# Tuning an antibody against sporulation initiation phosphotransferase F

The target is sporulation initiation phosphotransferase F from Bacilli: MKKILIVDDQAGIRLLLNEVFKKAGYETYLAANGLEAIRFLENIIMDCMLLDMRIPGANGIQILKHLQKLGQKMPIIMMTAYGEQDLLDQAKELGATHYFTKPFDIKELQNTVNNLLED

The starting antibody Fv, numbered sequentially along its heavy (H:) and light (L:) chains: VH: QVQLVQSGAEVKKPGASVKVSCKASGYTFTSYAINWMRQAPGQGLEWMGWIFPAYNYPTYADKFQGRVTFTLDTSISTAYMELSRLRSDDTAVYYCARGNFDQDASNEWLDIWGQGTLVTVSS VL: DVVMTQSPLSLPVTLGQPASISCRSSQSLLNQNGVTALHWYLQKPGQSPQLLIYLVSNRFSGVPDRFSGSGSGTDFTLKISRVEAEDVGVYYCMQTLEVPYTFGQGTKLEIK

The two are predicted to dock like this:
């Protein structure tokens, strides 16, 4: 069963995405802040990460830098707000390849994850 | 003052549909989920599902899948629940409620409830 | 589905005396973040339900401190230290760990 880490400080989004991906057959892990995200990444090999650009504790860029230090490679989908282009450019340099601006189309996000993990 | 005001009581025949409205005021409509419950006369509460207005994404309890539809009109801060192919055992008071969240714990609770809408299904 | 079982289903109480309501879940309500998704509601006669306690033990705004919640895992308790006339109604526990969300059957509190 593929493992998805969902990192977002907005509880409503975490609950929604948890249900979407559990129903799609994924094992989901939820982090509300950067410290929880780092703890999961240090202890569990994830198949994909959905990452909010701005979260308490360690921001999205800090989490991406930590993942590079761990030497782990996985698809990373950034969830961004309008006006975050400078952070988005940094995320691209750190290996993030897919980007969704809030509020995003849930089915489009689900399809993107399915495609990334089915090859 | 946060409140949810529902549409009035309805009497329907078997096979018909009903649409209940839930108008929110006193808070940012797109920041909280809207949950739908029902309560048959003399019975307990039954969760029907939720919709998260920011994403217009409904989730239905399996029991109601295929018969219930949640919709929104965000311009008037209103949620709707439509139940089709009504049967006599759909007679109940229908409630909407606001889902609040613990930002750190990823859990929902229903902090503000509408006054309820009685739907009577009789032949 | 998570089954929520309340006891007693009927609770006659003398004014000023304590009351205790039990709620048991068919599985642990502890989530992966160490938080337990159990809530308590009161439905007074002729009214919609109102939130009393969320996340096991947190009193909602405006709820008197004579109400308290406790428990862990699968076993939970709502206590009223001194029952008042306004406490009459049906009490429900609710879990929000898993979809579908589920309620206990209700405990009808009456003054005897």
């Amino acid at each position: 069963m593929k493992k998805i880490l969902i990192v977002d400080d907005q509880a409503g989004i975490r609950l929604l995405l948890n249900e979407v991906f559990k129903k799609a057959g994924y094992e989901t892990y939820l982090a509300a802040n950067g410290l929880e995200a780092i703890r999961f990444l240090e202890n569990i090999i994830m198949d994909c990460m959905l990452l909010d650009m701005r979260i308490p504790g360690a921001n999205g860029i800090q989490i991406l830098k930590h993942l590079q230090k761990l030497g782990q490679k996985m698809p990373i989908i950034m969830m961004t707000a309008y006006g975050e282009q400078d952070l988005l450019d940094q995320a691209k340099e750190l290996g993030a390849t897919h980007y969704f601006t809030k509020p995003f189309d849930i089915k489009e996000l689900q399809n993107t994850v399915n495609n990334l993990l089915e090859d | 003052q946060v409140q949810l005001v529902q549409s009035g009581a309805e009497v329907k025949k078997p096979g018909a549909s009903v649409k209940v409205s839930c108008k929110a005021s006193g808070y940012t409509f797109t920041s909280y989920a809207i949950n739908w419950m029902r309560q048959a006369p003399g019975q307990g509460l039954e969760w029907m599902g939720w919709i998260f207005p920011a994403y217009n994404y409904p989730t239905y309890a399996d029991k109601f899948q295929g018969r219930v539809t949640f919709t929104l009109d965000t311009s008037i801060s209103t949620a709707y629940m439509e139940l089709s192919r009504l049967r006599s055992d759909d007679t109940a008071v229908y409630y909407c409620a606001r889902g609040n969240f613990d930002q750190d714990a990823s859990n929902e609770w229903l902090d503000i409830w509408g006054q309820g809408t009685l739907v009577t299904v009789s032949s | 589905d998570v089954v929520m079982t309340q006891s007693p289903l009927s609770l006659p109480v003398t004014l000023g005396q304590p009351a205790s309501i039990s709620c048991r879940s068919s599985q642990s309500l502890l989530n992966q973040n160490g938080v337990t998704a159990l809530h308590w509601y009161l439905q007074k006669p002729g009214q919609s339900p109102q939130l009393l306690i969320y996340l096991v033990s947190n009193r909602f705004s405006g709820v008197p401190d004579r109400f308290s919640g406790s428990g862990s895992g699968t076993d939970f308790t709502l206590k009223i230290s001194r029952v008042e006339a306004e406490d009459v109604g049906v009490y429900y526990c609710m879990q929000t760990l898993e979809v579908p969300y589920t309620f206990g059957q209700g405990t009808k509190l009456e003054i005897k």

Every structure and binding outcome here is a computed prediction rather than a measurement.

## 1. H:Tyr55 and H:Phe101

Methionine in place of H:Tyr55, with leucine in place of H:Phe101, is predicted to be harmless but no improvement. In CDR-H2, methionine keeps the tyrosine's contacts with target Ile13, Leu16, Pro103 and Phe104, but misses Ile106. In CDR-H3, leucine holds target Ala11 and Leu15 but loses Gly12.

Elsewhere, H:Ser106 loses its hydrogen bond to target Arg14, while new packing appears, including H:Glu108 against target Leu15. Gains and losses may cancel. The start remains the running best.

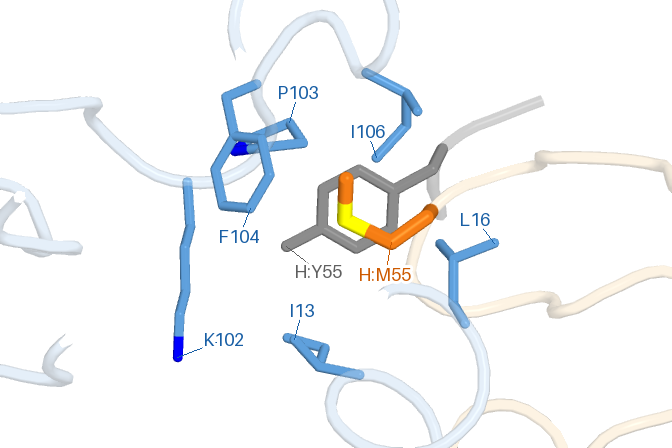
Methionine (orange) in place of H:Tyr55 (gray), with target residues including Ile13, Leu16 and Phe104 in blue. Dashes in these pictures mark polar contacts in a single prediction; the text goes by what most predictions agree on, which may be fewer bonds.

## 2. H:Tyr57 and H:Gln103

With valine in place of H:Tyr57 and methionine in place of H:Gln103, predicted affinity falls sharply. The tyrosine lies against target Leu16, Val20 and Ile106, and the glutamine makes a backbone hydrogen bond to target Arg14. The mutant cannot be placed reliably on the target. Valine may be too short to cover the tyrosine's patch, but either mutation could be responsible.

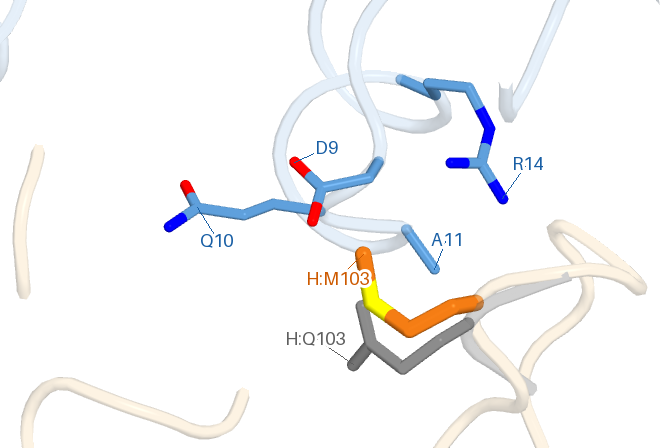
Methionine in place of H:Gln103, overlaid on the earlier pose near target Asp9, Ala11 and Arg14.

## 3. H:Tyr55 and H:Tyr57

Arginine in place of H:Tyr55, together with leucine in place of H:Tyr57, is predicted to be very harmful. The original rings share a hydrophobic surface around target Leu16 and Ile106, and without them no convincing complex emerges. Burying a charge there could be costly, as could losing aromatic surface, and this mutant does not separate the two.

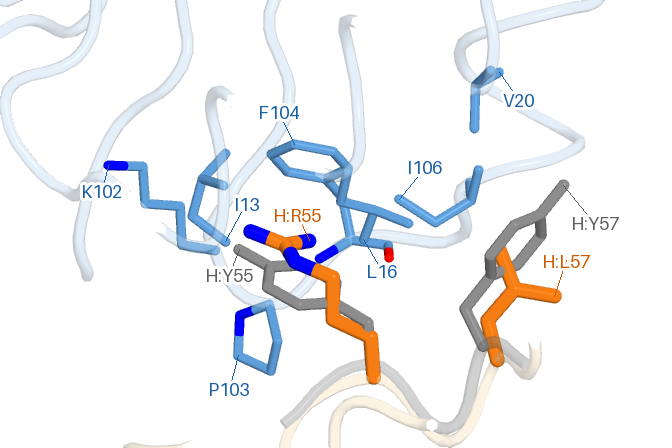
Arginine in place of H:Tyr55 and leucine in place of H:Tyr57, overlaid on the earlier pose near target Ile13, Leu16, Val20 and Ile106.

## 4. H:Asp102

Predicted affinity falls with alanine in place of H:Asp102. This CDR-H3 aspartate only grazes target Ala11 and Arg14, yet removing it leaves the binding mode uncertain. Such light contacts do not explain the loss, though the carboxylate might support the loop's shape or complement the arginine's charge.

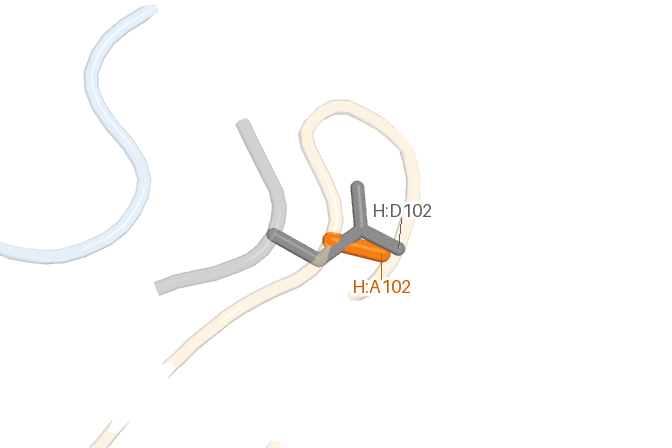
Alanine in place of H:Asp102, with no target residue near enough to show.

## 5. L:Gln32

Tyrosine in place of L:Gln32 is predicted to be harmful. The glutamine, in CDR-L1, brushes a target strand at Thr28, Tyr29 and Leu30, and the mutant has no dependable docked position. A rigid ring may fit poorly beside that strand.

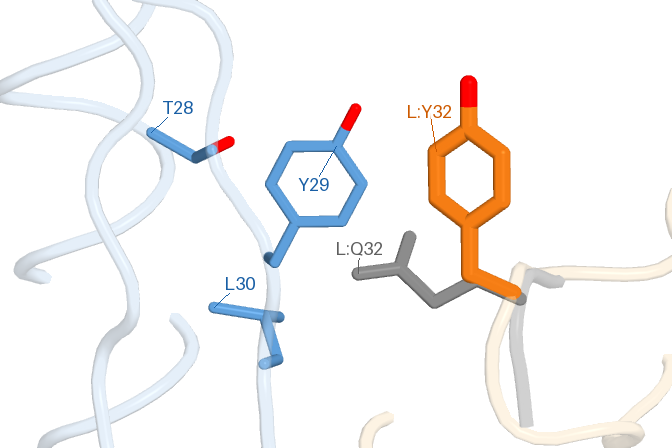
Tyrosine in place of L:Gln32, overlaid on the earlier pose beside target Thr28, Tyr29 and Leu30.

## 6. H:Tyr57

On its own, leucine in place of H:Tyr57 makes predicted affinity fall steeply. Where the tyrosine spans target Leu16, Val20 and Ile106, the mutant yields no trustworthy interface. Leucine is hydrophobic too, so the ring's reach and flat shape probably matter. This mutation could account for the loss in mutant 3, leaving the effect of that mutant's arginine unknown.

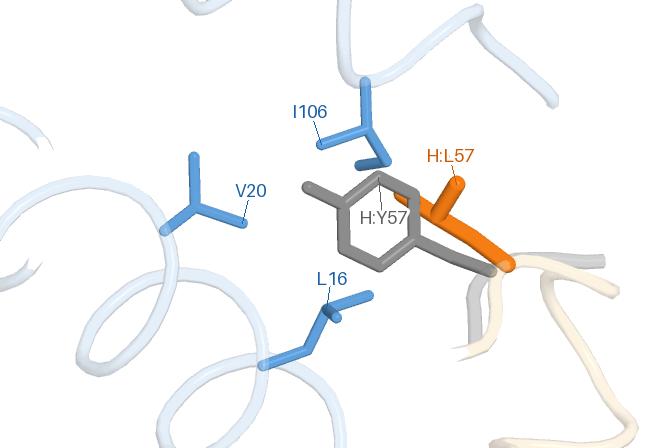
Leucine in place of H:Tyr57, with target Leu16, Val20 and Ile106.

## 7. L:Gln32

Glutamate in place of L:Gln32 is predicted to be harmful. The light contact with target Thr28 through Leu30 gives way to an uncertain binding mode. Glutamate is about the size of glutamine, so bulk cannot explain both mutations tried here. What both remove is the neutral amide, which may suit the strand's backbone.

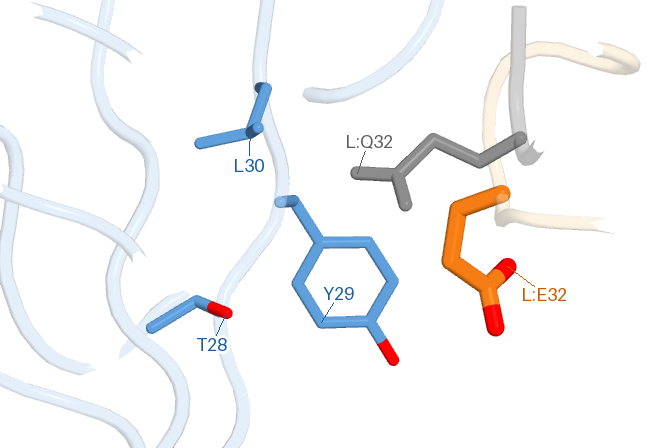
Glutamate in place of L:Gln32, beside target Thr28, Tyr29 and Leu30.

## 8. L:Asn33

With methionine in place of L:Asn33, predicted affinity rises. The CDR-L1 asparagine hardly reaches target Leu30 and Glu36, whereas the longer, nonpolar methionine settles against Leu30. Next door, L:Gln32 gains a hydrogen bond to that leucine's backbone, suggesting that better packing steadies the loop. This mutant becomes the running best.

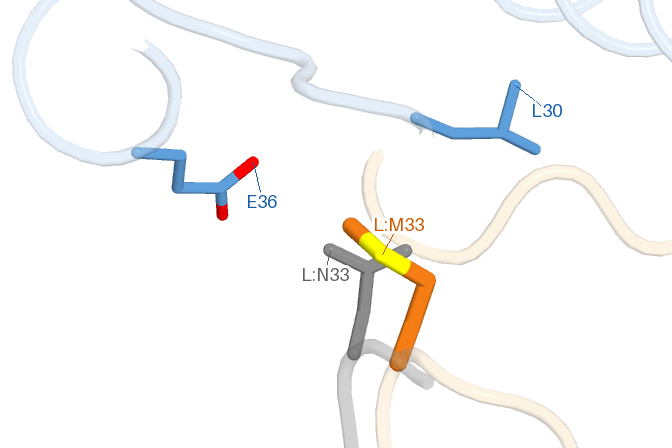
Methionine in place of L:Asn33, with target Leu30 and Glu36.

## 9. H:Asp104 and L:Gln32

Serine in place of H:Asp104, plus phenylalanine in place of L:Gln32, brings a large fall in predicted affinity. In the running best, the aspartate only skims target Arg14 and Ala32, while the glutamine hydrogen-bonds to the backbone of target Thr28 and Leu30. The mutant's placement is unresolved. Phenylalanine's side chain cannot form those bonds, which makes it a suspect, though serine may contribute.

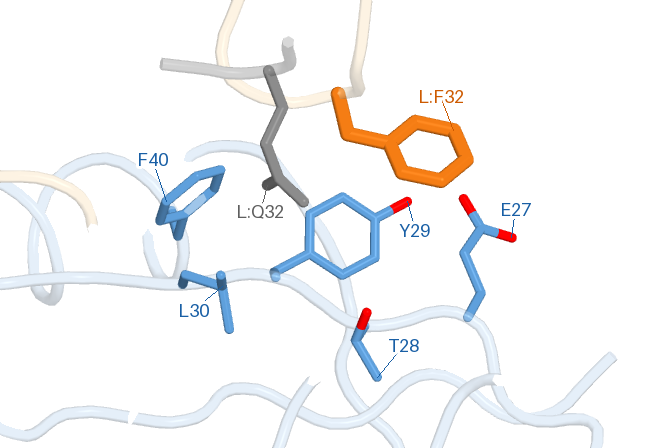
Phenylalanine in place of L:Gln32, near target Thr28, Leu30 and Phe40.

## 10. H:Gln103

Aspartate in place of H:Gln103 is predicted to be helpful. The backbone hydrogen bond to target Arg14 survives. The glutamine's bond to the backbone of target Asp9 is exchanged for one to the backbone of Ala11, and the aspartate rests against Asp9. A shorter hydrogen-bond acceptor may suit this spot at the start of a helix, where negative charge is often favorable. The mutation joins L:Met33 in the running best.

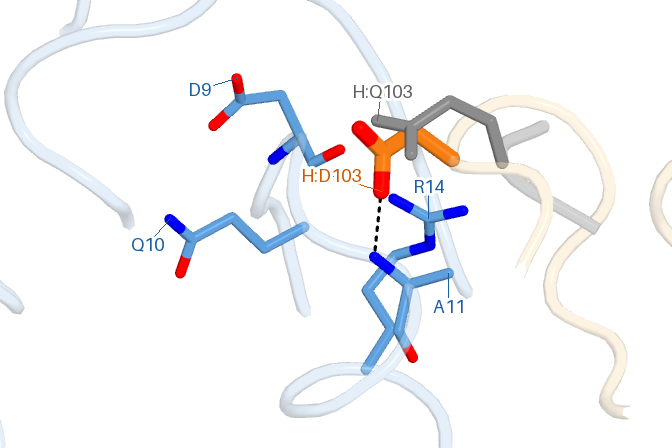
Aspartate in place of H:Gln103, with target Asp9, Gln10, Ala11 and Arg14.

## 11. H:Tyr57 and H:Phe101

Phenylalanine in place of H:Tyr57, combined with arginine in place of H:Phe101, is predicted to be very harmful. The new ring still covers target Leu16, Val20 and Ile106. Arginine keeps target Ala11 and Gly12 but loses Leu15, which the leucine in mutant 1 retains. That points toward the charged side chain on a nonpolar surface, although neither mutation is tested alone.

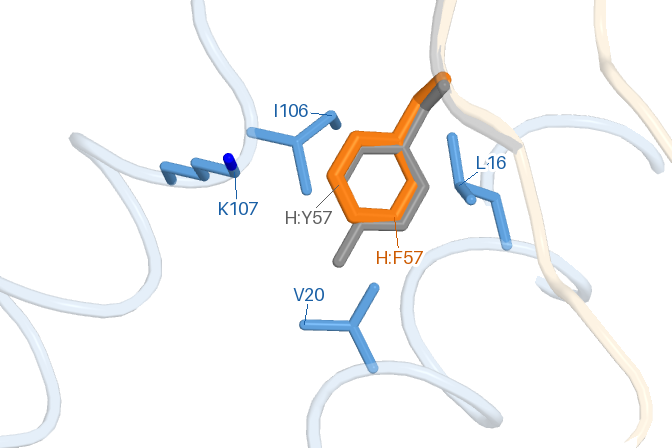
Phenylalanine in place of H:Tyr57, with target Leu16, Val20, Ile106 and Lys107.

## 12. H:Ser31

Aspartate in place of H:Ser31 leaves predicted affinity about level. Neither side chain at this CDR-H1 position makes lasting contact with the target, which probably explains the indifference. The running best keeps its serine.

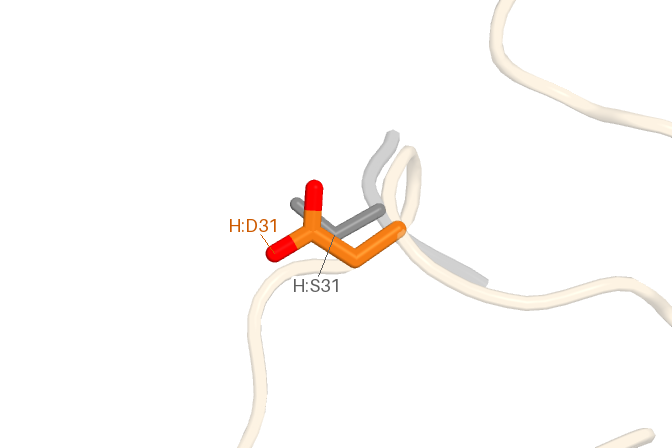
Aspartate in place of H:Ser31, with no target residue close enough to draw.

## 13. L:Gln32

Tyrosine in place of L:Gln32, now alongside L:Met33 and H:Asp103, makes predicted affinity fall sharply. Here the glutamine both bonds to the backbone of target Thr28 and Leu30 and leans on Leu30. With tyrosine, no reliable complex is modelled. The penalty exceeds that in mutant 5, perhaps because a better-engaged glutamine is more costly to lose.

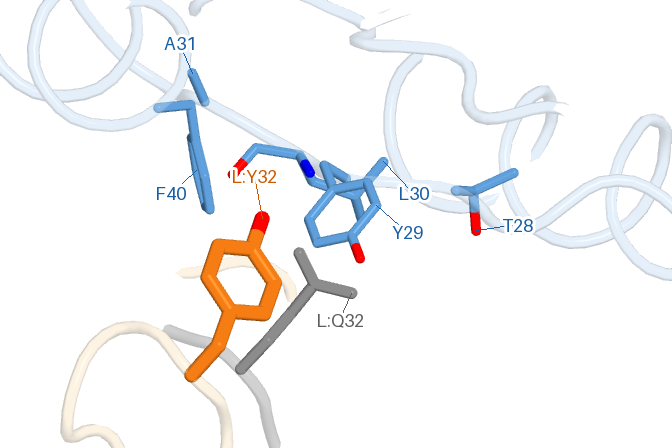
Tyrosine in place of L:Gln32, near target Thr28, Leu30, Ala31 and Phe40.

## 14. H:Ala105 and H:Glu108

Glycine in place of H:Ala105, with methionine in place of H:Glu108, is predicted to be very helpful. Both sit in CDR-H3. Glycine, like alanine, scarcely meets target Arg14, but methionine nestles against target Leu15, which the glutamate only grazes. H:Trp50 also gains packing against target Leu15 and Leu16 and a hydrogen bond to Glu19.

In exchange, H:Tyr55 loses target Leu16, and H:Asp103 loses its bond to target Ala11. Nonpolar cover for Leu15 is a plausible source of the gain, though glycine's flexibility could also matter. Both mutations are kept.

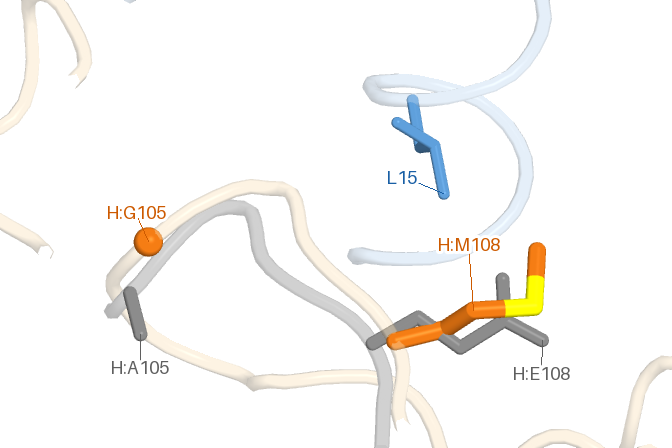
Glycine in place of H:Ala105 and methionine in place of H:Glu108, with target Leu15.

## What this target wants

Mutant 14 is the overall best, with predicted affinity far above the start. It carries L:Met33, H:Asp103, H:Gly105 and H:Met108: VH: QVQLVQSGAEVKKPGASVKVSCKASGYTFTSYAINWMRQAPGQGLEWMGWIFPAYNYPTYADKFQGRVTFTLDTSISTAYMELSRLRSDDTAVYYCARGNFDDDGSNMWLDIWGQGTLVTVSS VL: DVVMTQSPLSLPVTLGQPASISCRSSQSLLNQMGVTALHWYLQKPGQSPQLLIYLVSNRFSGVPDRFSGSGSGTDFTLKISRVEAEDVGVYYCMQTLEVPYTFGQGTKLEIK

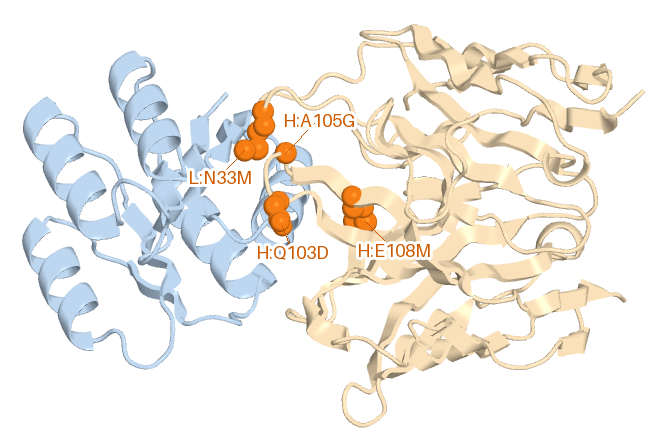
The final complex, with the target pale blue, the binder pale orange and side chains that differ from the start as orange spheres.

The predictions favor broad nonpolar cover of the target's helical face. The aromatic H:Trp50, H:Phe52, H:Tyr55 and H:Tyr57 together cover target Ile13, Leu15, Leu16, Val20 and the surface around Ile106, while H:Phe101 and H:Met108 also meet Leu15. Along the target's strand, they favor an amide at L:Gln32 for backbone hydrogen bonds, with nonpolar L:Met33 against Leu30.

Polar contacts complete the modelled interface. H:Asp103 makes a backbone hydrogen bond to target Arg14, H:Trp50 and L:Tyr101 bond to target Glu19, and L:Glu98 and H:Asp62 form salt bridges with target Lys22 and Lys23, respectively.

The predictions disfavor an aliphatic side chain in place of H:Tyr57, a ring or an acid in place of L:Gln32, and alanine in place of H:Asp102. On less direct evidence, they also argue against arginine in place of H:Phe101.